# Designing a nanobody against acyl-CoA thioester hydrolase

Target, acyl-CoA thioester hydrolase: MTFTYQVLVRWSDIDSYDHVNNVRYFDYLQEARIAFLSQLMDTTGDYFARYPCVLVSQTVDYLRPILLRHPPYDVDVWVQSVGTTSYTLGSRIVDRSGESEDVYAKAESVIVAVDGRTHAKRVLGDVERAALVQQVAAT

Starting nanobody, numbered sequentially along the chain: EVQLVESGGGQVETGGSLRLSCQASGSLPGDSIVAWFRQRPGKEREFVATIPVGYDSTTYGSSVKGRFTISRDNAKSTVYLQMNSLKPEDTAVYYCYASDDRNQSWGQGTQVTVSS

Predicted complex (target, then binder):
């Protein structure tokens, strides 16, 4: 199932060309990803402590410039694929304030499960894997 | 690209059993997982069971736990779903799914029909 997180553009996100700086897209994607994973595991505010993980690779396709405005943008997040120690999340930044759906960015994020103390790669736990695999069919 | 082919579907009476097979076109990487999903008439595709290629850790959807068993034979690149105590609500197209951290594949599905 696709998860949606709302992002409000801040005045300070805007560059000298009146567009959101490309670096700020990473902030939007990160907040949406954390919210998604926290909800997925039914853990309020402590997902990262219970299921430590790190982002190891992210690609972003910048399709349209994000502008400062009052209505928020939506960030959709979903599970694209799942392995034994890692998984890939898909996401997109979209405008749903009008009658149509306009896509502003698409991203793929590779997440690796790690031991919280050593940061060594670990196998996804059974609960963690089941939660991620259950989401695959949502797309 | 790994191709997945399901087999073993068919018609069976309530209370009966079937065994589905999912054959991969080649060896699955050790960091892969395999899963079964199903799509019941008029419903969205739902998770049934999963097993990692390299580990003996199995997980089941709540509606099938205790009745279905997922297993694998890595030498044959095959994953099985043993379905026991079948009910009419188990009627669905069953899909095999395999993935690793970046790639995924779906089979074309096999129909299971459970008659009253």
């Amino acid at each position: 199932m696709t998860f949606t997180y709302q992002v409000l553009v801040r005045w300070s996100d805007i560059d000298s060309y009146d567009h959101v700086n490309n670096v700020r897209y990473f902030d939007y994607l990160q907040e949406a990803r954390i919210a998604f994973l926290s909800q997925l595991m039914d853990t309020t505010g402590d997902y990262f402590a219970r299921y430590p993980c790190v982002l190891v690779s992210q690609t972003v396709d910048y399709l349209r410039p994000i502008l400062l405005r009052h209505p928020p943008y939506d960030v959709d997040v979903w599970v694209q694929s799942v392995g034994t120690t890692s998984y890939t999340l898909g996401s997109r930044i979209v405008d749903r304030s009008g009658e149509s759906e306009d896509v502003y960015a698409k991203a793929e994020s590779v997440i690796v499960a790690v031991d919280g103390r050593t940061h060594a790669k670990r196998v996804l736990g059974d609960v963690e894997r089941a939660a991620l695999v259950q989401q695959v069919a949502a797309t | 690209e790994v191709q997945l082919v399901e087999s073993g579907g068919g018609q069976v009476e309530t209370g009966g059993s079937l065994r589905l097979s999912c054959q991969a076109s080649g060896s699955l990487p050790g960091d892969s997982i395999v899963a079964w999903f199903r799509q019941r008439p008029g419903k969205e595709r739902e998770f049934v069971a999963t097993i990692p290629v390299g580990y003996d850790s199995t997980t089941y959807g709540s509606s099938v736990k205790g009745r279905f068993t997922i297993s694998r034979d890595n030498a044959k690149s095959t994953v099985y779903l043993q379905m026991n105590s079948l009910k009419p609500e188990d009627t669905a197209v069953y899909y095999c799914y395999a993935s690793d951290d970046r790639n995924q594949s779906w089979g074309q599905g096999t129909q299971v029909t459970v008659s009253s």

All structures and changes in binding described here are computed predictions that have not been tested by experiment.

## Trial 1: P52W, Y55W and R102F

In the binder's CDR2, Pro52 lay against target Arg129, and Tyr55 against target Thr84 and Val123. In CDR3, the backbone of Arg102 hydrogen-bonded to target Ser81. With all three replaced, computed binding went down, and the starting design remained the current lead.

Trp52 added target Val123 and Leu124 to its contacts, but Trp55 left Thr84 and Phe102 found no stable partner. Binder Asp31 and Asp100 lost backbone hydrogen bonds. The bulky rings may have displaced the loops, though no single substitution could be blamed.

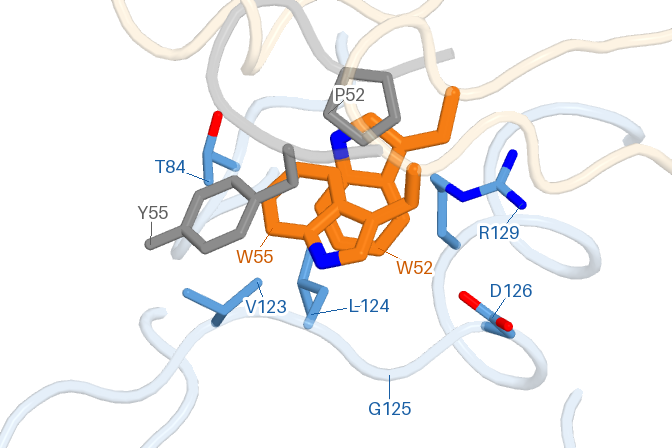
P52W and Y55W near target Thr84, Val123, Leu124 and Arg129, with old side chains gray, new ones orange and target residues blue. The close-ups each come from a single predicted structure, whose polar contacts are dashed; some don't hold up in repeat predictions, and the text doesn't count them.

## Trial 2: T59W

Binder Thr59, in CDR2, rested on Ala130 in a target helix. Tryptophan raised computed binding, and this design became the current lead.

The indole kept Ala130 and extended over target Asp126 and Val127. It probably buried helical surface that the short threonine could not reach.

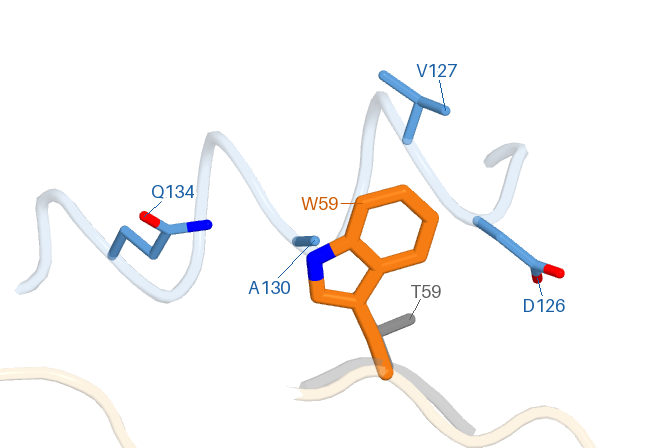
T59W beside target Asp126, Val127 and Ala130.

## Trial 3: Y55L

In the current lead, binder Tyr55 touched target Thr84 and Val123 and hydrogen-bonded to Arg129. Computed binding held about steady with leucine, which was not adopted.

Leu55 retained only Thr84, suggesting that neither the aromatic ring nor its hydrogen bond was essential.

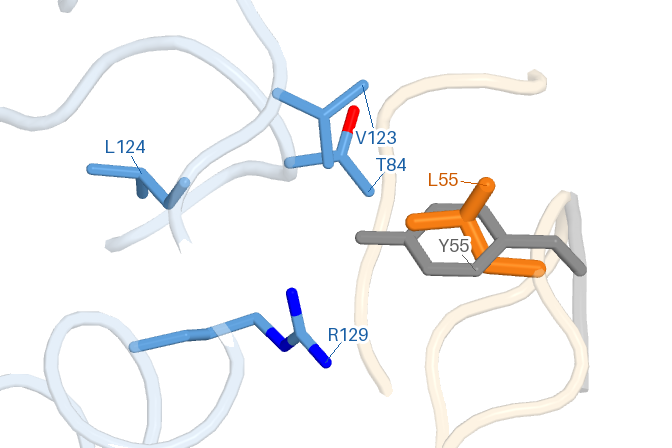
Y55L near target Thr84, Val123 and Arg129.

## Trial 4: I33V

Binder Ile33, in CDR1, sat against target Val82. Shortening it to valine made little difference to computed binding, and isoleucine stayed.

Val33 met target Gly83 and Arg129 instead, while binder Phe37 and Trp106 gained contact with target Val136. The interface apparently accommodated either branched hydrophobic residue.

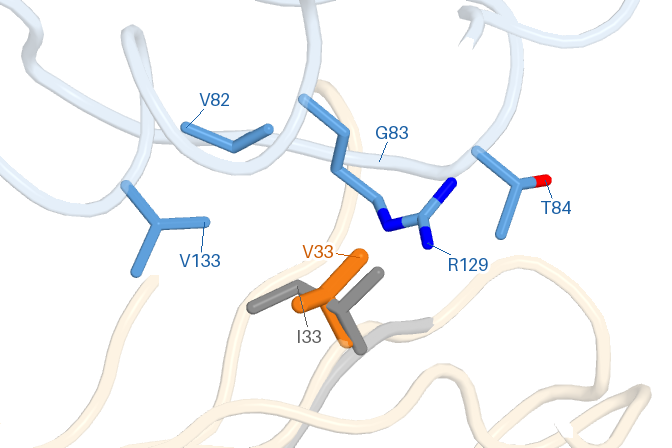
I33V among target Val82, Gly83 and Arg129.

## Trial 5: S57N

Binder Ser57, in CDR2, hydrogen-bonded to Asp126 and Arg129 on the target helix, and its backbone also bonded to Arg129. Computed binding fell sharply with asparagine, so serine was kept.

Asn57 bonded to and pressed against Asp126 and preserved the backbone bond. However, both its side chain and binder Tyr55 lacked the earlier bonds to Arg129. The larger amide may have fitted poorly so close to the helix.

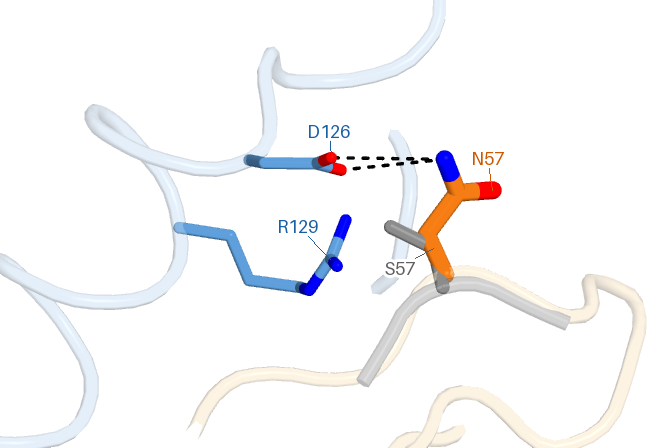
S57N facing target Asp126 and Arg129.

## Trial 6: D100E

Binder Asp100, in CDR3, used its backbone to hydrogen-bond to Ser81 and Val82 of a target strand. Glutamate left computed binding essentially unchanged and was set aside.

Both bonds persisted, although binder Arg102 lost its backbone bond to Ser81. Because position 100 bound through its main chain, side-chain length probably mattered little.

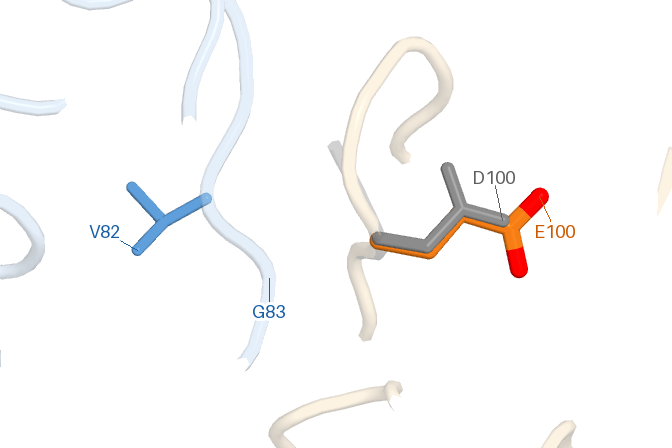
D100E next to target Val82 and Gly83.

## Trial 7: Q104N

Binder Gln104, in CDR3, formed a hydrogen bond with the backbone of target Gln80. With asparagine, computed binding went up, giving a new current lead that carried T59W and Q104N.

Asn104 made the same bond, so the contacts did not explain the gain. A shorter amide might give up less flexibility on binding.

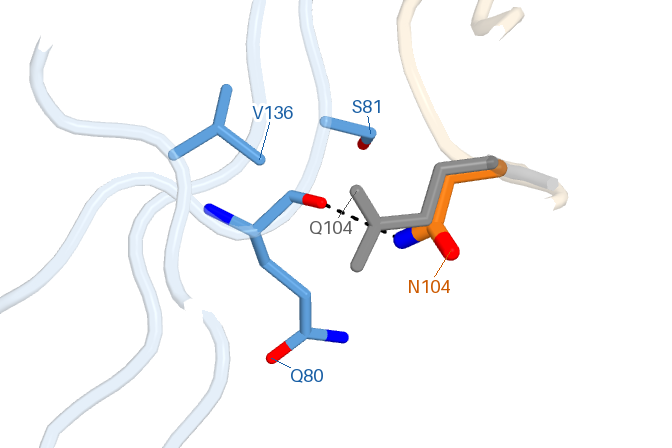
Q104N near target Gln80 and Ser81.

## Trial 8: G30D

Binder Gly30, in CDR1, only grazed target Thr84. Adding an aspartate side chain had no clear effect on computed binding, and the current lead stood.

Asp30 remained just as peripheral, presumably leaving its charge in solvent.

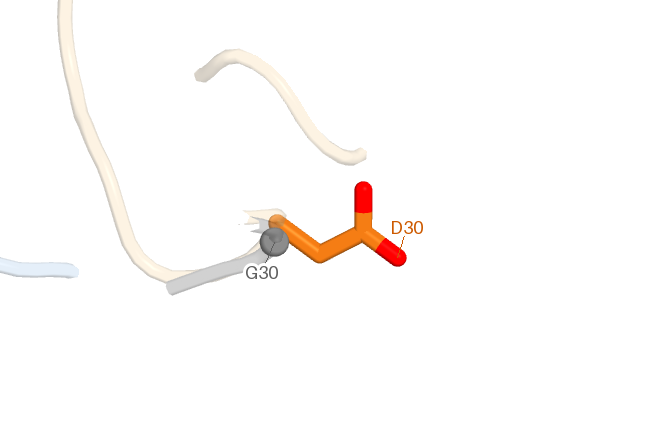
G30D, with no target residue close enough to be drawn.

## Trial 9: N104Y

Binder Asn104 was hydrogen-bonded to the backbone of target Gln80. Tyrosine gave about the same computed binding, so asparagine was retained.

The ring lay against target Gln80 and Ser81, and this packing may have compensated for the missing hydrogen bond.

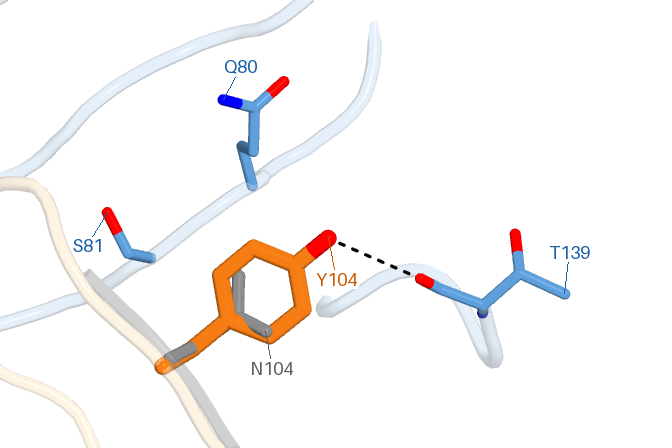
N104Y beside target Gln80 and Ser81.

## Trial 10: D31A

Binder Asp31, in CDR1, shared a main-chain hydrogen bond with Thr84 in a target loop. Alanine caused a large drop in computed binding and was rejected.

That bond survived, leaving the loss unexplained by the contacts. The carboxylate may have supported the shape of CDR1 or contributed longer-range electrostatic attraction.

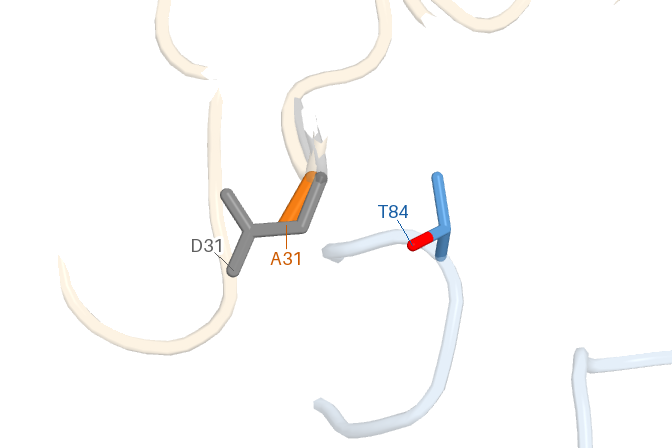
D31A next to target Thr84.

## Trial 11: A35G, S57N and R102K

Binder Ala35, in CDR1, brushed target Val133, and Ser57 bonded to target Asp126 and Arg129. Binder Arg102 touched target Val110 and made a backbone bond to Ser81. Together, the substitutions sent computed binding steeply down, and none was carried forward.

Gly35 had no lasting contact, Asn57 scarcely reached its partners, and Lys102 kept only the backbone bond. Binder Trp59 also lost target Val127, and new bonds from CDR1 to Thr84 evidently did not compensate. S57N had been damaging alone and was a likely contributor, but the effects of the other two could not be separated.

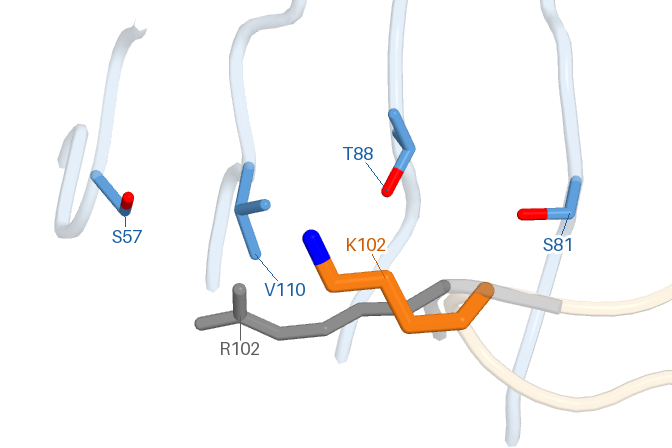
R102K near target Ser81, Thr88 and Val110.

## Trial 12: Y55F

Binder Tyr55 now lay against target Thr84, Val123 and Arg129, with a hydrogen bond to Arg129. Computed binding stayed level when the hydroxyl was removed, and the current lead was unchanged.

Phe55 preserved the packing without the bond, while binder Ile33 lost target Val82. As with leucine, the result suggested that nonpolar contact was this position's main contribution.

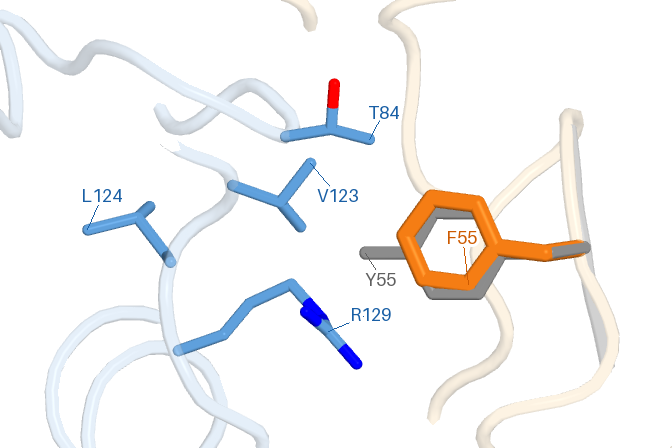
Y55F near target Thr84, Val123 and Arg129.

## Trial 13: S32V

Binder Ser32, in CDR1, had only marginal contact with target Thr84. Valine brought no appreciable change in computed binding and was not kept.

Val32 came no closer to forming a firm contact, so its methyl groups probably had little target surface to bury.

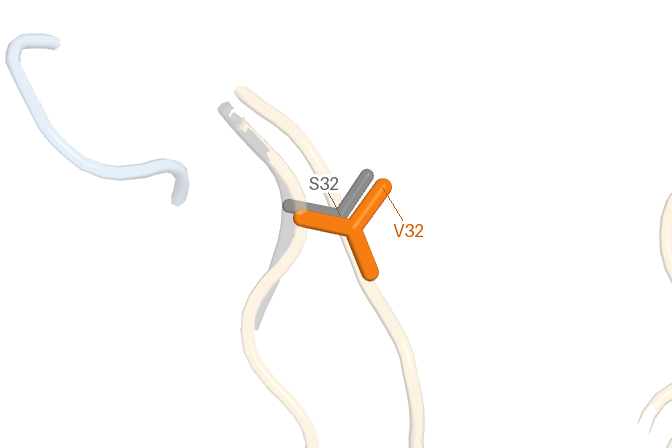
S32V, with no target residue near enough to be shown.

## Trial 14: Y55L, S57G and D101E

Binder Tyr55 contacted target Thr84, Val123 and Arg129, while Ser57 bonded to target Asp126 and Arg129. In CDR3, Asp101 rested on target Ser86 and made backbone bonds to Ser81 and Thr88. The combination increased computed binding, and all three substitutions joined the current lead.

Glu101 kept those contacts, added a hydrogen bond to Ser86 and reached target Val110. Leu55 held Thr84 and Val123, while Gly57 retained only the backbone bond to Arg129, suggesting that serine's side-chain bonds were dispensable here. Elsewhere, binder Ile33 gained target Gly83, Trp106 gained target Ala138, and Arg102 lost its bond to Ser81.

Y55L had been neutral in an earlier lead. Glutamate's reach or glycine's small size might therefore explain the gain, but neither was tested alone.

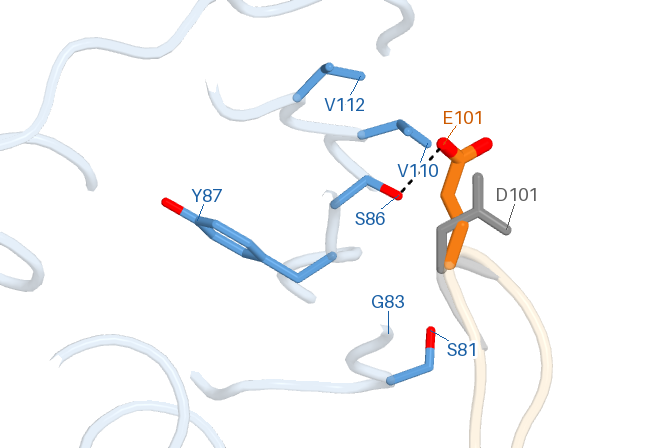
D101E among target Ser81, Ser86 and Val110.

## Trial 15: A35I

Binder Ala35 lay just within reach of Val133 on the target helix. Computed binding was much lower with isoleucine, so alanine remained.

Ile35 made firm contact with Val133, but binder Ile33 and Phe37 both lost theirs, and Gly57 lost its bond to target Arg129. The added bulk probably wedged the helix away from an already fitted surface.

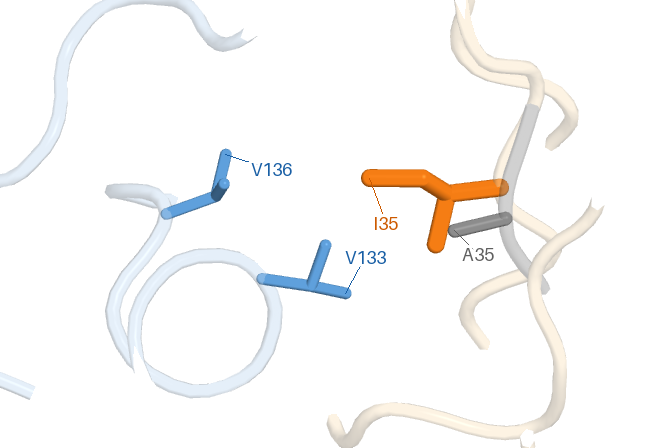
A35I beside target Val133 and Val136.

## Trial 16: L55G

Binder Leu55 covered target Thr84 and Val123. Removing its side chain drove computed binding far down, and leucine was retained.

Gly55 made no persistent contact. Binder Ile33 also lost target Gly83, and Trp106 lost target Ala138. Since tyrosine, phenylalanine and leucine had performed alike, the position seemed to need a substantial hydrophobic group, although glycine may also have loosened the loop.

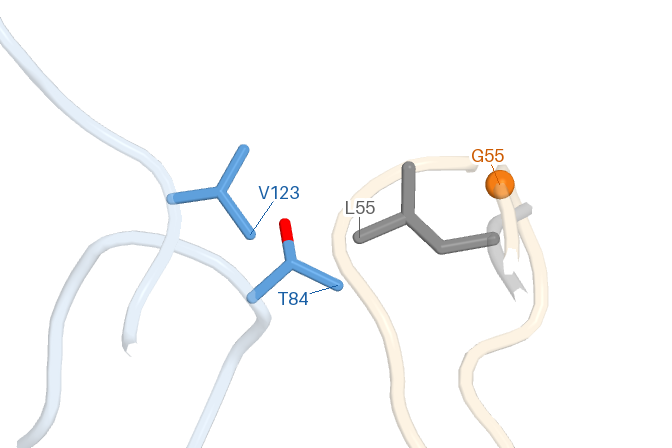
L55G near target Thr84 and Val123.

## The final design

The best design came from trial 14 and carried Y55L, S57G, T59W, D101E and Q104N. Its computed binding was far above that of the starting nanobody, and its interface was predicted with confidence.

Final sequence: EVQLVESGGGQVETGGSLRLSCQASGSLPGDSIVAWFRQRPGKEREFVATIPVGLDGTWYGSSVKGRFTISRDNAKSTVYLQMNSLKPEDTAVYYCYASDERNNSWGQGTQVTVSS

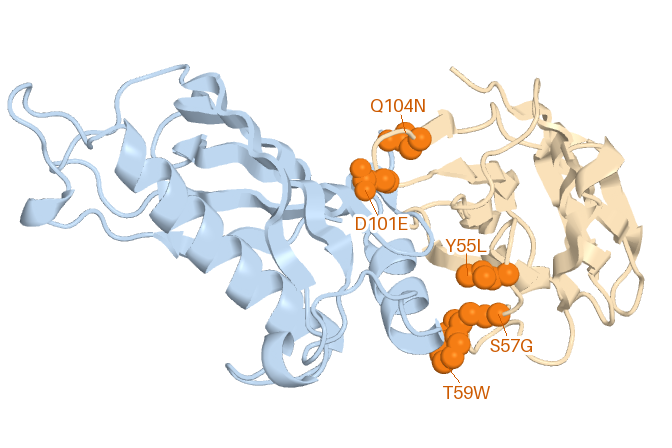
The final complex, with the target pale blue, the binder pale orange and side chains that differ from the start as orange spheres.

## What the predictions favored for this target

Along the target helix, the predictions favored broad hydrophobic cover. Binder Trp59 spanned target Asp126, Val127 and Ala130, while binder Ile33, Phe37 and Phe47 gathered around target Val133. Binder Tyr97 and Trp106 covered target Val136. At binder position 55, leucine, phenylalanine or tyrosine suited target Thr84 and Val123. Small residues were preferred at the seemingly tight binder sites: alanine at 35 and serine or glycine at 57.

Along the target strands, the models favored hydrogen bonds involving the main chain, with binder residues 99 to 101 engaging target Ser81, Val82 and Thr88. Glutamate at binder position 101 belonged to the best combination. At 104, asparagine was preferred to glutamine, and tyrosine did about as well as asparagine. Binder Asp31, beside target Thr84, was worth keeping, whereas the substitutions tried at 30, 32 and 100 offered nothing.

The predictions argued against isoleucine at binder position 35, asparagine at 57, alanine at 31, glycine at 55, and introducing large aromatics together at 52, 55 and 102. A new contact was not enough to raise computed binding when neighboring residues lost theirs.